The nanobody covers a largely helical surface on an XRE-family helix-turn-helix transcriptional regulator from [Clostridium] aminophilum, where nonpolar side chains mix with polar and charged ones. Every structure and every effect on binding here is computed, and none is measured.

The target sequence: MNRELDTIGKRIRACRKDMGYSQETLAAMLYMKKTTICRYEKDEHDIPSSIIVDLAKALQTTPNYLLMGESHEDSWEEEVIRILDWIKDPAMRKLAIRQLQCIADMI

The starting nanobody, numbered sequentially rather than by an antibody scheme: EVQLVESGGGLVQPGGSLRLSCAASGRIDSSYHKGWYRQAPGKGRELVAGIFGSRGNTGYADSVKGRFTISRDNAKNTLYLQMNSLRPEDTAVYYCAFWEAVFIGNYLINLQYWGQGTLVTVSS

This is the structural model for those sequences.
Amino acid sequence: MNRELDTIGKRIRACRKDMGYSQETLAAMLYMKKTTICRYEKDEHDIPSSIIVDLAKALQTTPNYLLMGESHEDSWEEEVIRILDWIKDPAMRKLAIRQLQCIADMI
Amino acid sequence: EVQLVESGGGLVQPGGSLRLSCAASGRIDSSYHKGWYRQAPGKGRELVAGIFGSRGNTGYADSVKGRFTISRDNAKNTLYLQMNSLRPEDTAVYYCAFWEAVFIGNYLINLQYWGQGTLVTVSS
Repeated sequence: MNRELDTIGKRIRACRKDMGYSQETLAAMLYMKKTTICRYEKDEHDIPSSIIVDLAKALQTTPNYLLMGESHEDSWEEEVIRILDWIKDPAMRKLAIRQLQCIADMI
Repeated sequence: EVQLVESGGGLVQPGGSLRLSCAASGRIDSSYHKGWYRQAPGKGRELVAGIFGSRGNTGYADSVKGRFTISRDNAKNTLYLQMNSLRPEDTAVYYCAFWEAVFIGNYLINLQYWGQGTLVTVSS
């Protein structure tokens, strides 16, 4: 969805609305006051980096999108392969693959 | 396989009450957010009430605050929505949802379970 979203606060607000959250609901998810969320969305306060990560998680987006407005449309297959490649320990990589198999077997 | 089954929807007069239930057929981690979404014709889906993460703090949409109460019974693996003072604008399909997002490296993985929905109609 393309919008004129040229600030961090505007992107937060757009993501929040896409998730169907009120400002109060988002604030509750983050253990914050509603007024703090309102100020972030208006670009009235600097946002600590840890809060950017928490916001991205709650809004199901990435810190890079919130901070820079950049989004990625990689294929999910390529994304999975890159994640597995980052697991350097072969035993842990095998465990991760087994976890994926367990999820697949649940469907 | 985890499935969510909603019940308790129906036709009710304005000012009435309904209690929605959502039974989960398997174990869902306590870290998941859990809540009730609704979608009225011609509108986007909105979260009306949620119980968030393991801490369990709650949140409500402005339009339902003070009228709706979300709760859960962990022993019965069931999520509830008590809906009081119902209005015609509360008419919608209500969905139970459990969701969580995690990062693996720089990638966000969204994990979610949804029910099939239960219709609530508020009409005189």

At the outset, the binder's CDR2 and neighbouring framework cover the target from G20 to Y31, while CDR3 reaches Y21, K57 and the stretch from Q60 to P63. Every swap is in the binder, and each candidate is built on the running best and compared with it.

## Candidate 1

Is A101D, in CDR3, affinity-enhancing, affinity-reducing or neutral? Strongly affinity-reducing, by prediction. Alanine rests against the target's K57, so aspartate might seem to offer a salt bridge, yet no reliable complex emerges. The spot may be too tight for a larger, charged group.

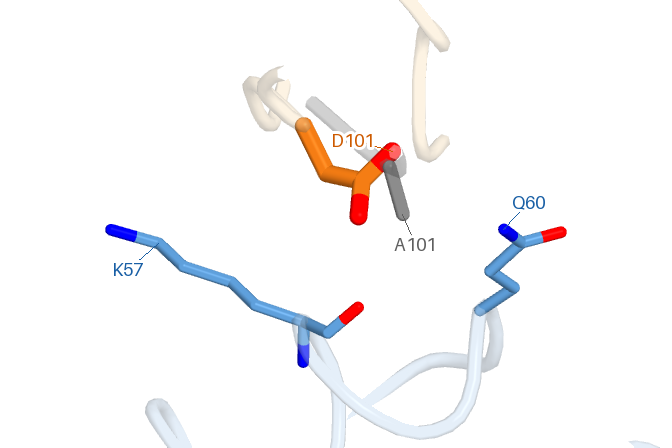
A101D near K57 and Q60, with the old side chain gray, the new one orange and target residues blue. These views use one predicted model apiece and draw its polar contacts as dashes; the discussion ignores those that don't recur across predictions.

## Candidate 2

Could you say whether R55H with G59D, both in CDR2, is favourable? Neither favourable nor harmful, as modelled. Histidine keeps arginine's contact with the target's Y31 and hydrogen-bonds to the M29 backbone. Aspartate hydrogen-bonds to T25, which glycine only grazes. But the binder shifts and its Y60 loses a backbone hydrogen bond to T25, so gains and losses may cancel.

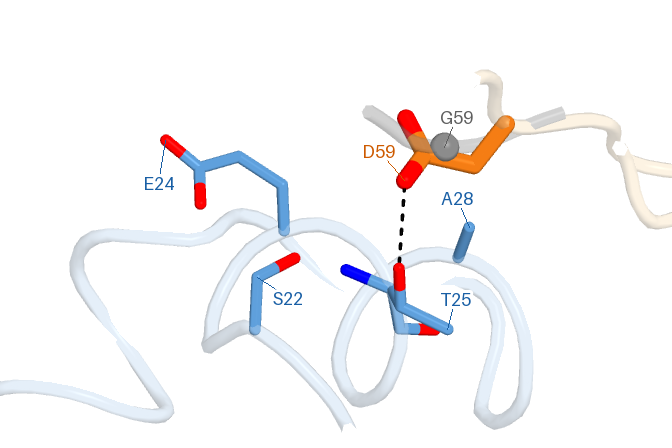
G59D beside the target's S22, E24, T25 and A28.

## Candidate 3

Up, down or flat: where does E100K, in CDR3, take binding? Up, in the prediction. Neither side chain holds a steady contact with the target, so contacts do not explain the gain. Reversing the charge might suit the target's acidic patches at a distance, or alter the loop's shape. E100K joins the running best.

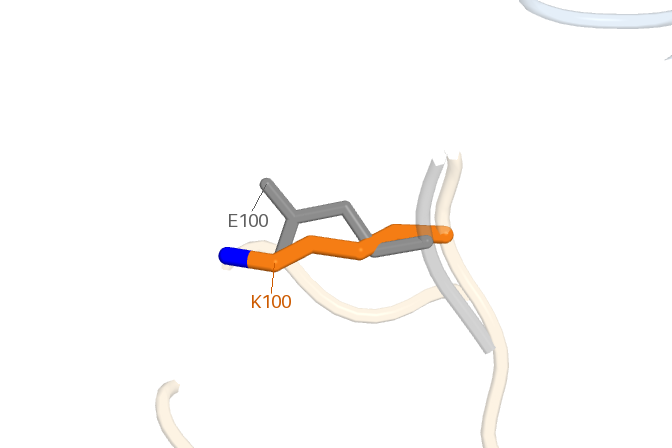
E100K, with no target residue close enough to draw.

## Candidate 4

How would you classify R55S in CDR2 with L108W in CDR3? Affinity-reducing, as computed. Serine still meets the target's Y31, now with a hydrogen bond. Leucine lies against Q60 and T61, whereas tryptophan spreads across V53, A56, K57, T62 and P63. The binder moves and its F103 loses K57. The bulky ring may displace a useful neighbour, though neither swap is tested alone.

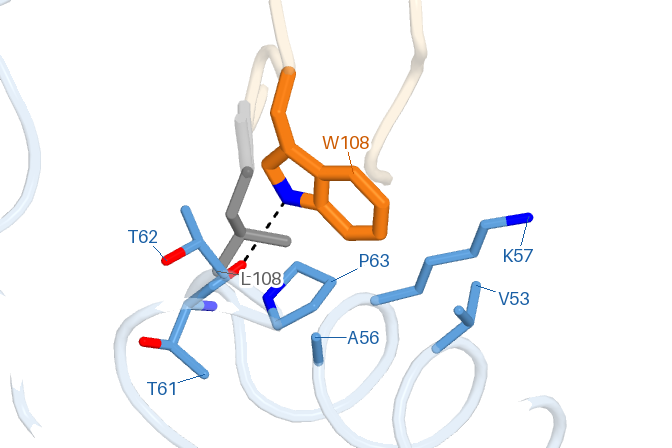
L108W among the target's V53, A56, K57 and T61 to P63, with the old binder laid onto the new pose.

## Candidate 5

Would F52K in CDR2 with A101P in CDR3 be favourable? No, it is predicted to be very unfavourable. The original residues touch the target's T25, A28 and M29, and K57, respectively; the variant finds no dependable placement. Lysine brings charge to a mostly nonpolar patch and proline constrains the loop, so either could be responsible.

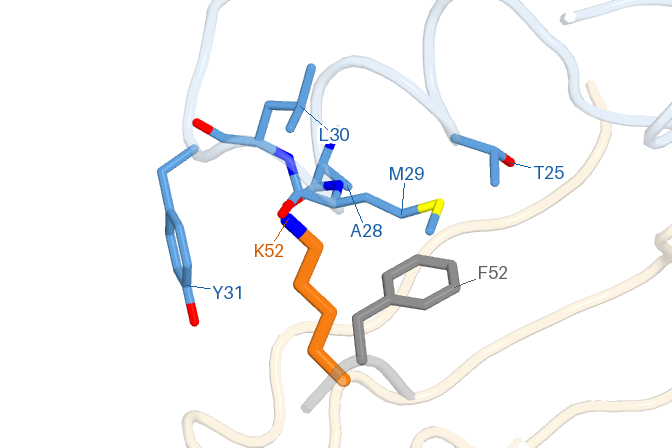
F52K near the target's T25 and A28 to Y31, with the variant laid onto the earlier pose.

## Candidate 6

Does N110Q, in CDR3, send binding up, down or nowhere? The prediction is essentially flat. Asparagine touches the target's Q60. Glutamine, the same amide on a longer arm, does too, and adds a hydrogen bond to its backbone. That bond may merely replace one with water.

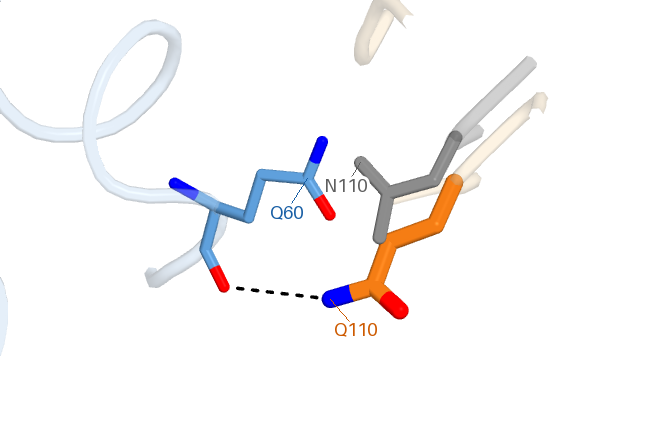
N110Q beside the target's Q60.

## Candidate 7

Which category fits N57F in CDR2 with Y107E in CDR3? Affinity-reducing, the calculation says. Phenylalanine meets the target's Y31 but cannot make asparagine's hydrogen bond to the A28 backbone. Tyrosine only brushes D74, while glutamate puts negative charge near E77 and E78. Both the lost bond and the repulsion are plausible costs.

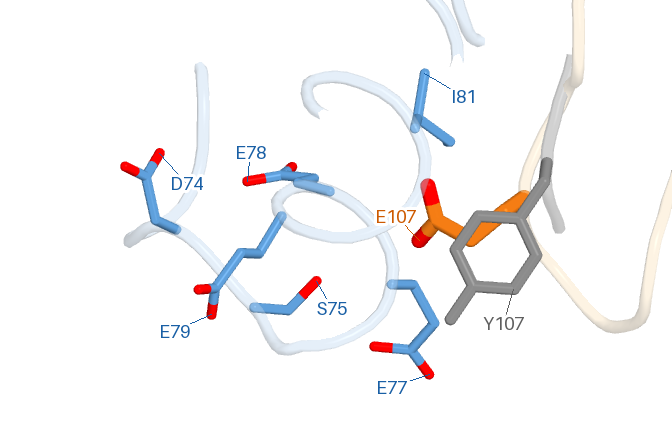
Y107E near the target's D74, E77, E78 and E79.

## Candidate 8

May I ask whether F52W, in CDR2, is a favourable change? No, it is modelled as highly unfavourable. Phenylalanine fits against the target's T25, A28 and M29, but tryptophan yields no credible complex. Being aromatic is apparently not enough, and the larger ring may not fit.

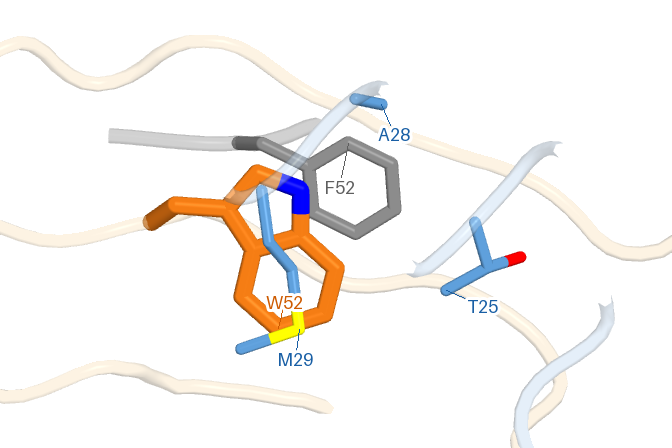
F52W against the target's T25, A28 and M29.

## Candidate 9

Up, down or flat for F52T, at the same position? Far down, by prediction. With threonine, the binder has no convincing arrangement on the target. A short, partly polar side chain probably cannot cover A28 and M29 as the phenyl ring does.

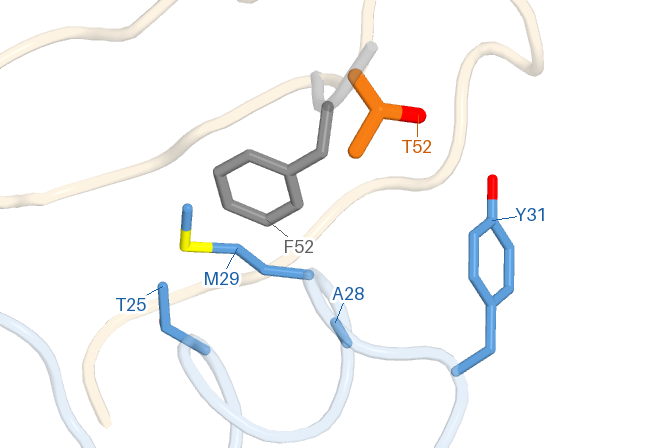
F52T near the target's T25, A28, M29 and Y31, with the variant laid onto the earlier pose.

## Candidate 10

Does I109V, in CDR3, enhance affinity, reduce it or leave it alone? It is computed to be about neutral. Isoleucine touches the target's W76, while valine, one carbon shorter, has no steady partner. That contact seems to contribute little.

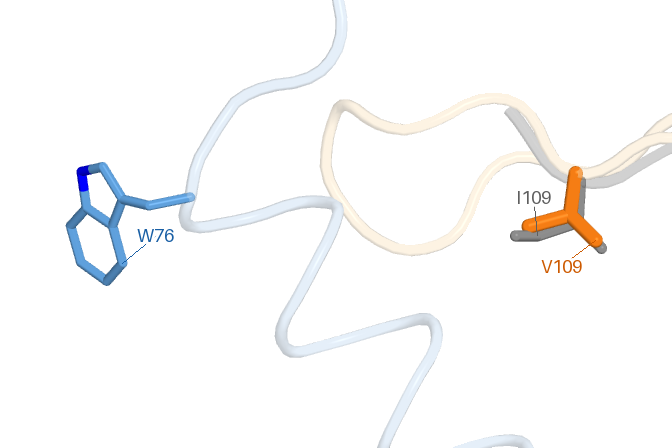
I109V near the target's W76.

## Candidate 11

Would you call F52S, in CDR2, favourable? No, the predicted effect is severely unfavourable. Serine offers little to replace the ring's contact with the target's T25, A28 and M29, and no trustworthy complex forms. Larger and smaller replacements both fare badly, suggesting a need for phenylalanine's particular shape.

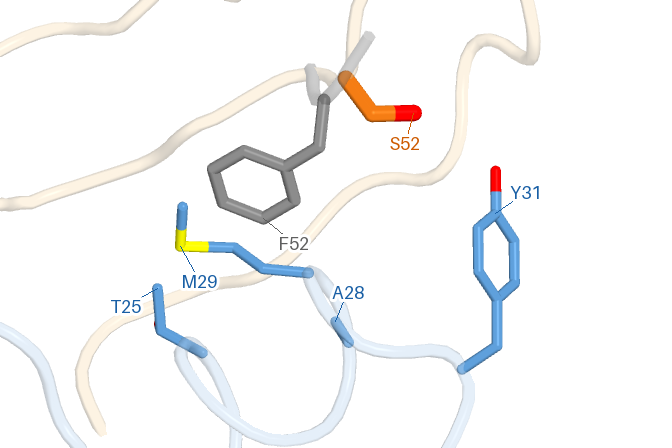
F52S near the target's T25, A28, M29 and Y31, with the variant laid onto the earlier pose.

## Candidate 12

Which way does Y107R, in CDR3, move binding? It stays about flat in the model. Tyrosine skims the target's D74, and arginine only skims E77 and I81. Positive charge suits this acidic region in principle, but no salt bridge forms, perhaps because the side chain is too peripheral.

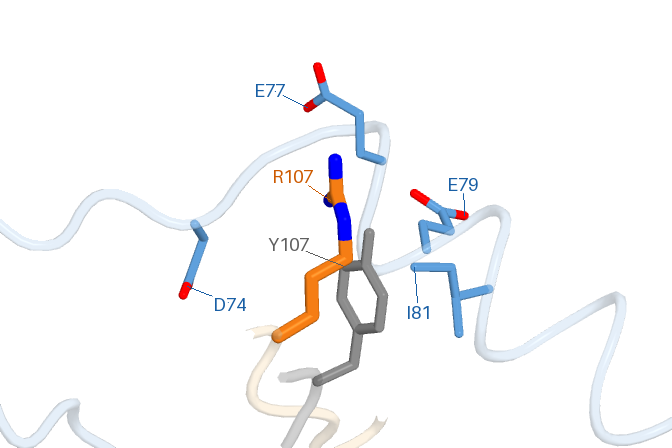
Y107R near the target's D74, E77, E79 and I81.

## Candidate 13

Where would you place N110Y, in CDR3: enhancing, reducing or neutral? Affinity-reducing, as predicted. Tyrosine keeps the contact with the target's Q60 and hydrogen-bonds to the T61 backbone, and the binder's Q112 gains a bond to Q60. However, framework Y37 loses its bond to the target's M19 backbone. Accommodating a ring, unlike a slim amide, may disturb the fit elsewhere.

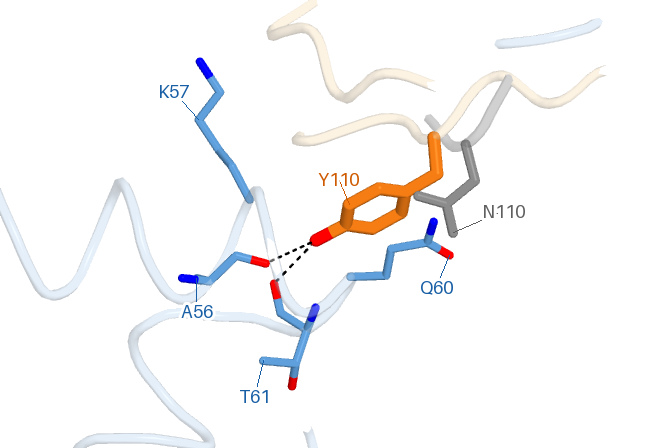
N110Y near the target's A56, K57, Q60 and T61.

## Candidate 14

Could you tell me whether R55K in CDR2 with Q112N in CDR3 is favourable? Yes, it is predicted to be favourable. Lysine preserves arginine's charge and its contact with the target's Y31. Asparagine hydrogen-bonds to Q60, where glutamine has no steady partner, although the binder's L108 loses touch with Q60. The shorter amide may be better placed, but the credit belongs to the pair, and both enter the running best.

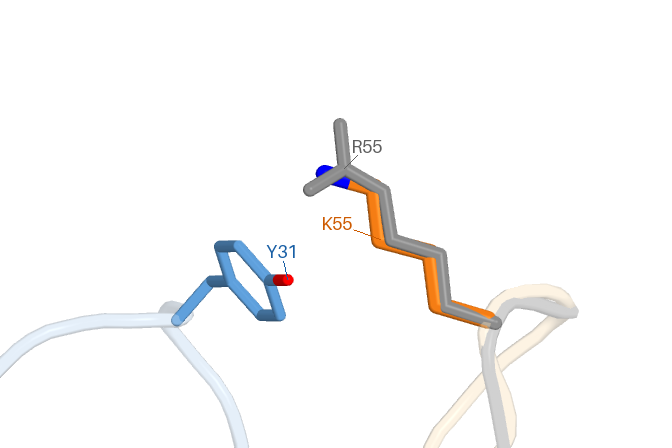
R55K beside the target's Y31, with the old binder laid onto the new pose.

## Candidate 15

Up, down or flat for A101Y with I109H, both in CDR3? Sharply down, as computed. Beforehand, alanine meets the target's K57 and isoleucine grazes E78; afterwards, no reliable pose is found. Crowding at position 101 would agree with the aspartate and proline results, though histidine may contribute.

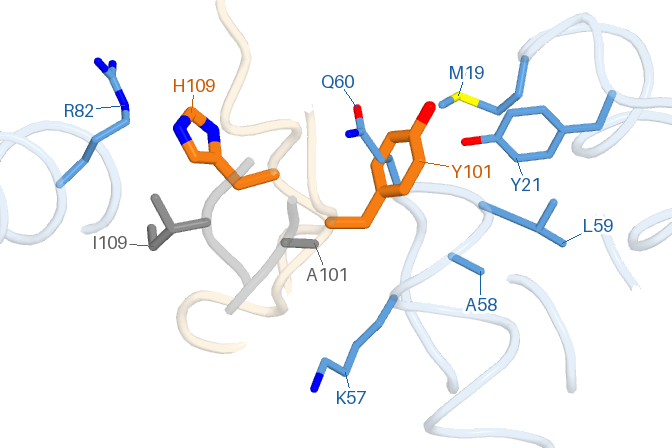
A101Y and I109H with the target's M19, Y21, K57 to Q60 and R82, the variant laid onto the earlier pose.

## Candidate 16

How would you categorise T58I, in CDR2? Affinity-enhancing, by prediction. Both side chains only brush the target's A28, so direct contact does not explain it. Elsewhere, the binder's N57 gains a hydrogen bond to the M29 backbone and L108 regains Q60, while F52 loses T25 and F103 loses V53. Isoleucine may subtly reseat the loop. T58I joins the running best.

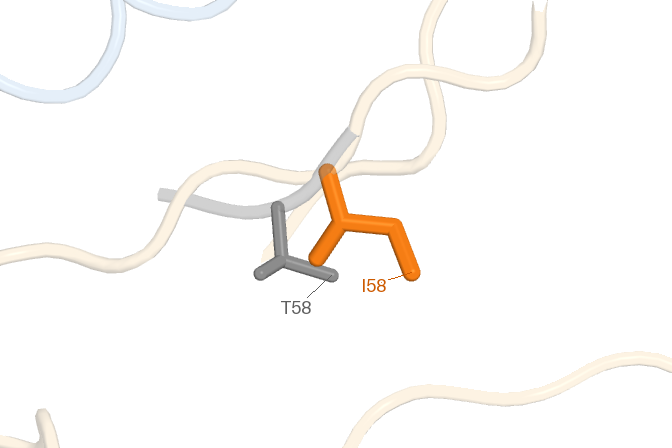
T58I, with no target residue close enough to draw.

## What the target wants

The best design overall carries R55K, T58I, E100K and Q112N. It is predicted to bind far better than the start, with moderate confidence in the modelled interface.

Its sequence: EVQLVESGGGLVQPGGSLRLSCAASGRIDSSYHKGWYRQAPGKGRELVAGIFGSKGNIGYADSVKGRFTISRDNAKNTLYLQMNSLRPEDTAVYYCAFWKAVFIGNYLINLNYWGQGTLVTVSS

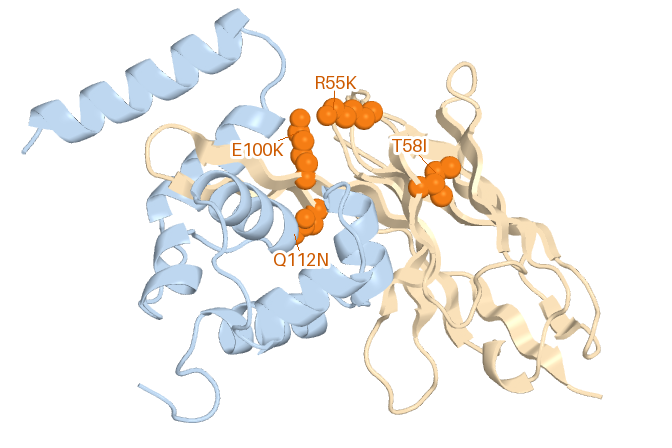
The final complex, target pale blue and binder pale orange, with side chains that differ from the start as orange spheres.

The predictions favor phenylalanine at binder position 52, over the target's A28 and M29, and a small alanine at 101, against K57. They favor keeping N57 to hydrogen-bond with the target's backbone, K55 beside Y31, and compact amides at 110 and 112 beside Q60, although the evidence for 55, 57 and 112 comes from paired swaps. Lysine at 100 and isoleucine at 58 appear to help indirectly.

The binder's Y37, L47 and W99 hold the target's M19 to Y21, K65 pairs with E24, D62 pairs with K34, and F103 covers K57 and P63. None of these is varied, so their importance is inferred from contacts alone.

The predictions argue against replacing F52 or A101 and against a bulky ring at 110. Less certainly, they disfavor tryptophan at 108 and negative charge at 107, near the target's glutamates. An added contact seems worthwhile only when the rest of the interface keeps its fit.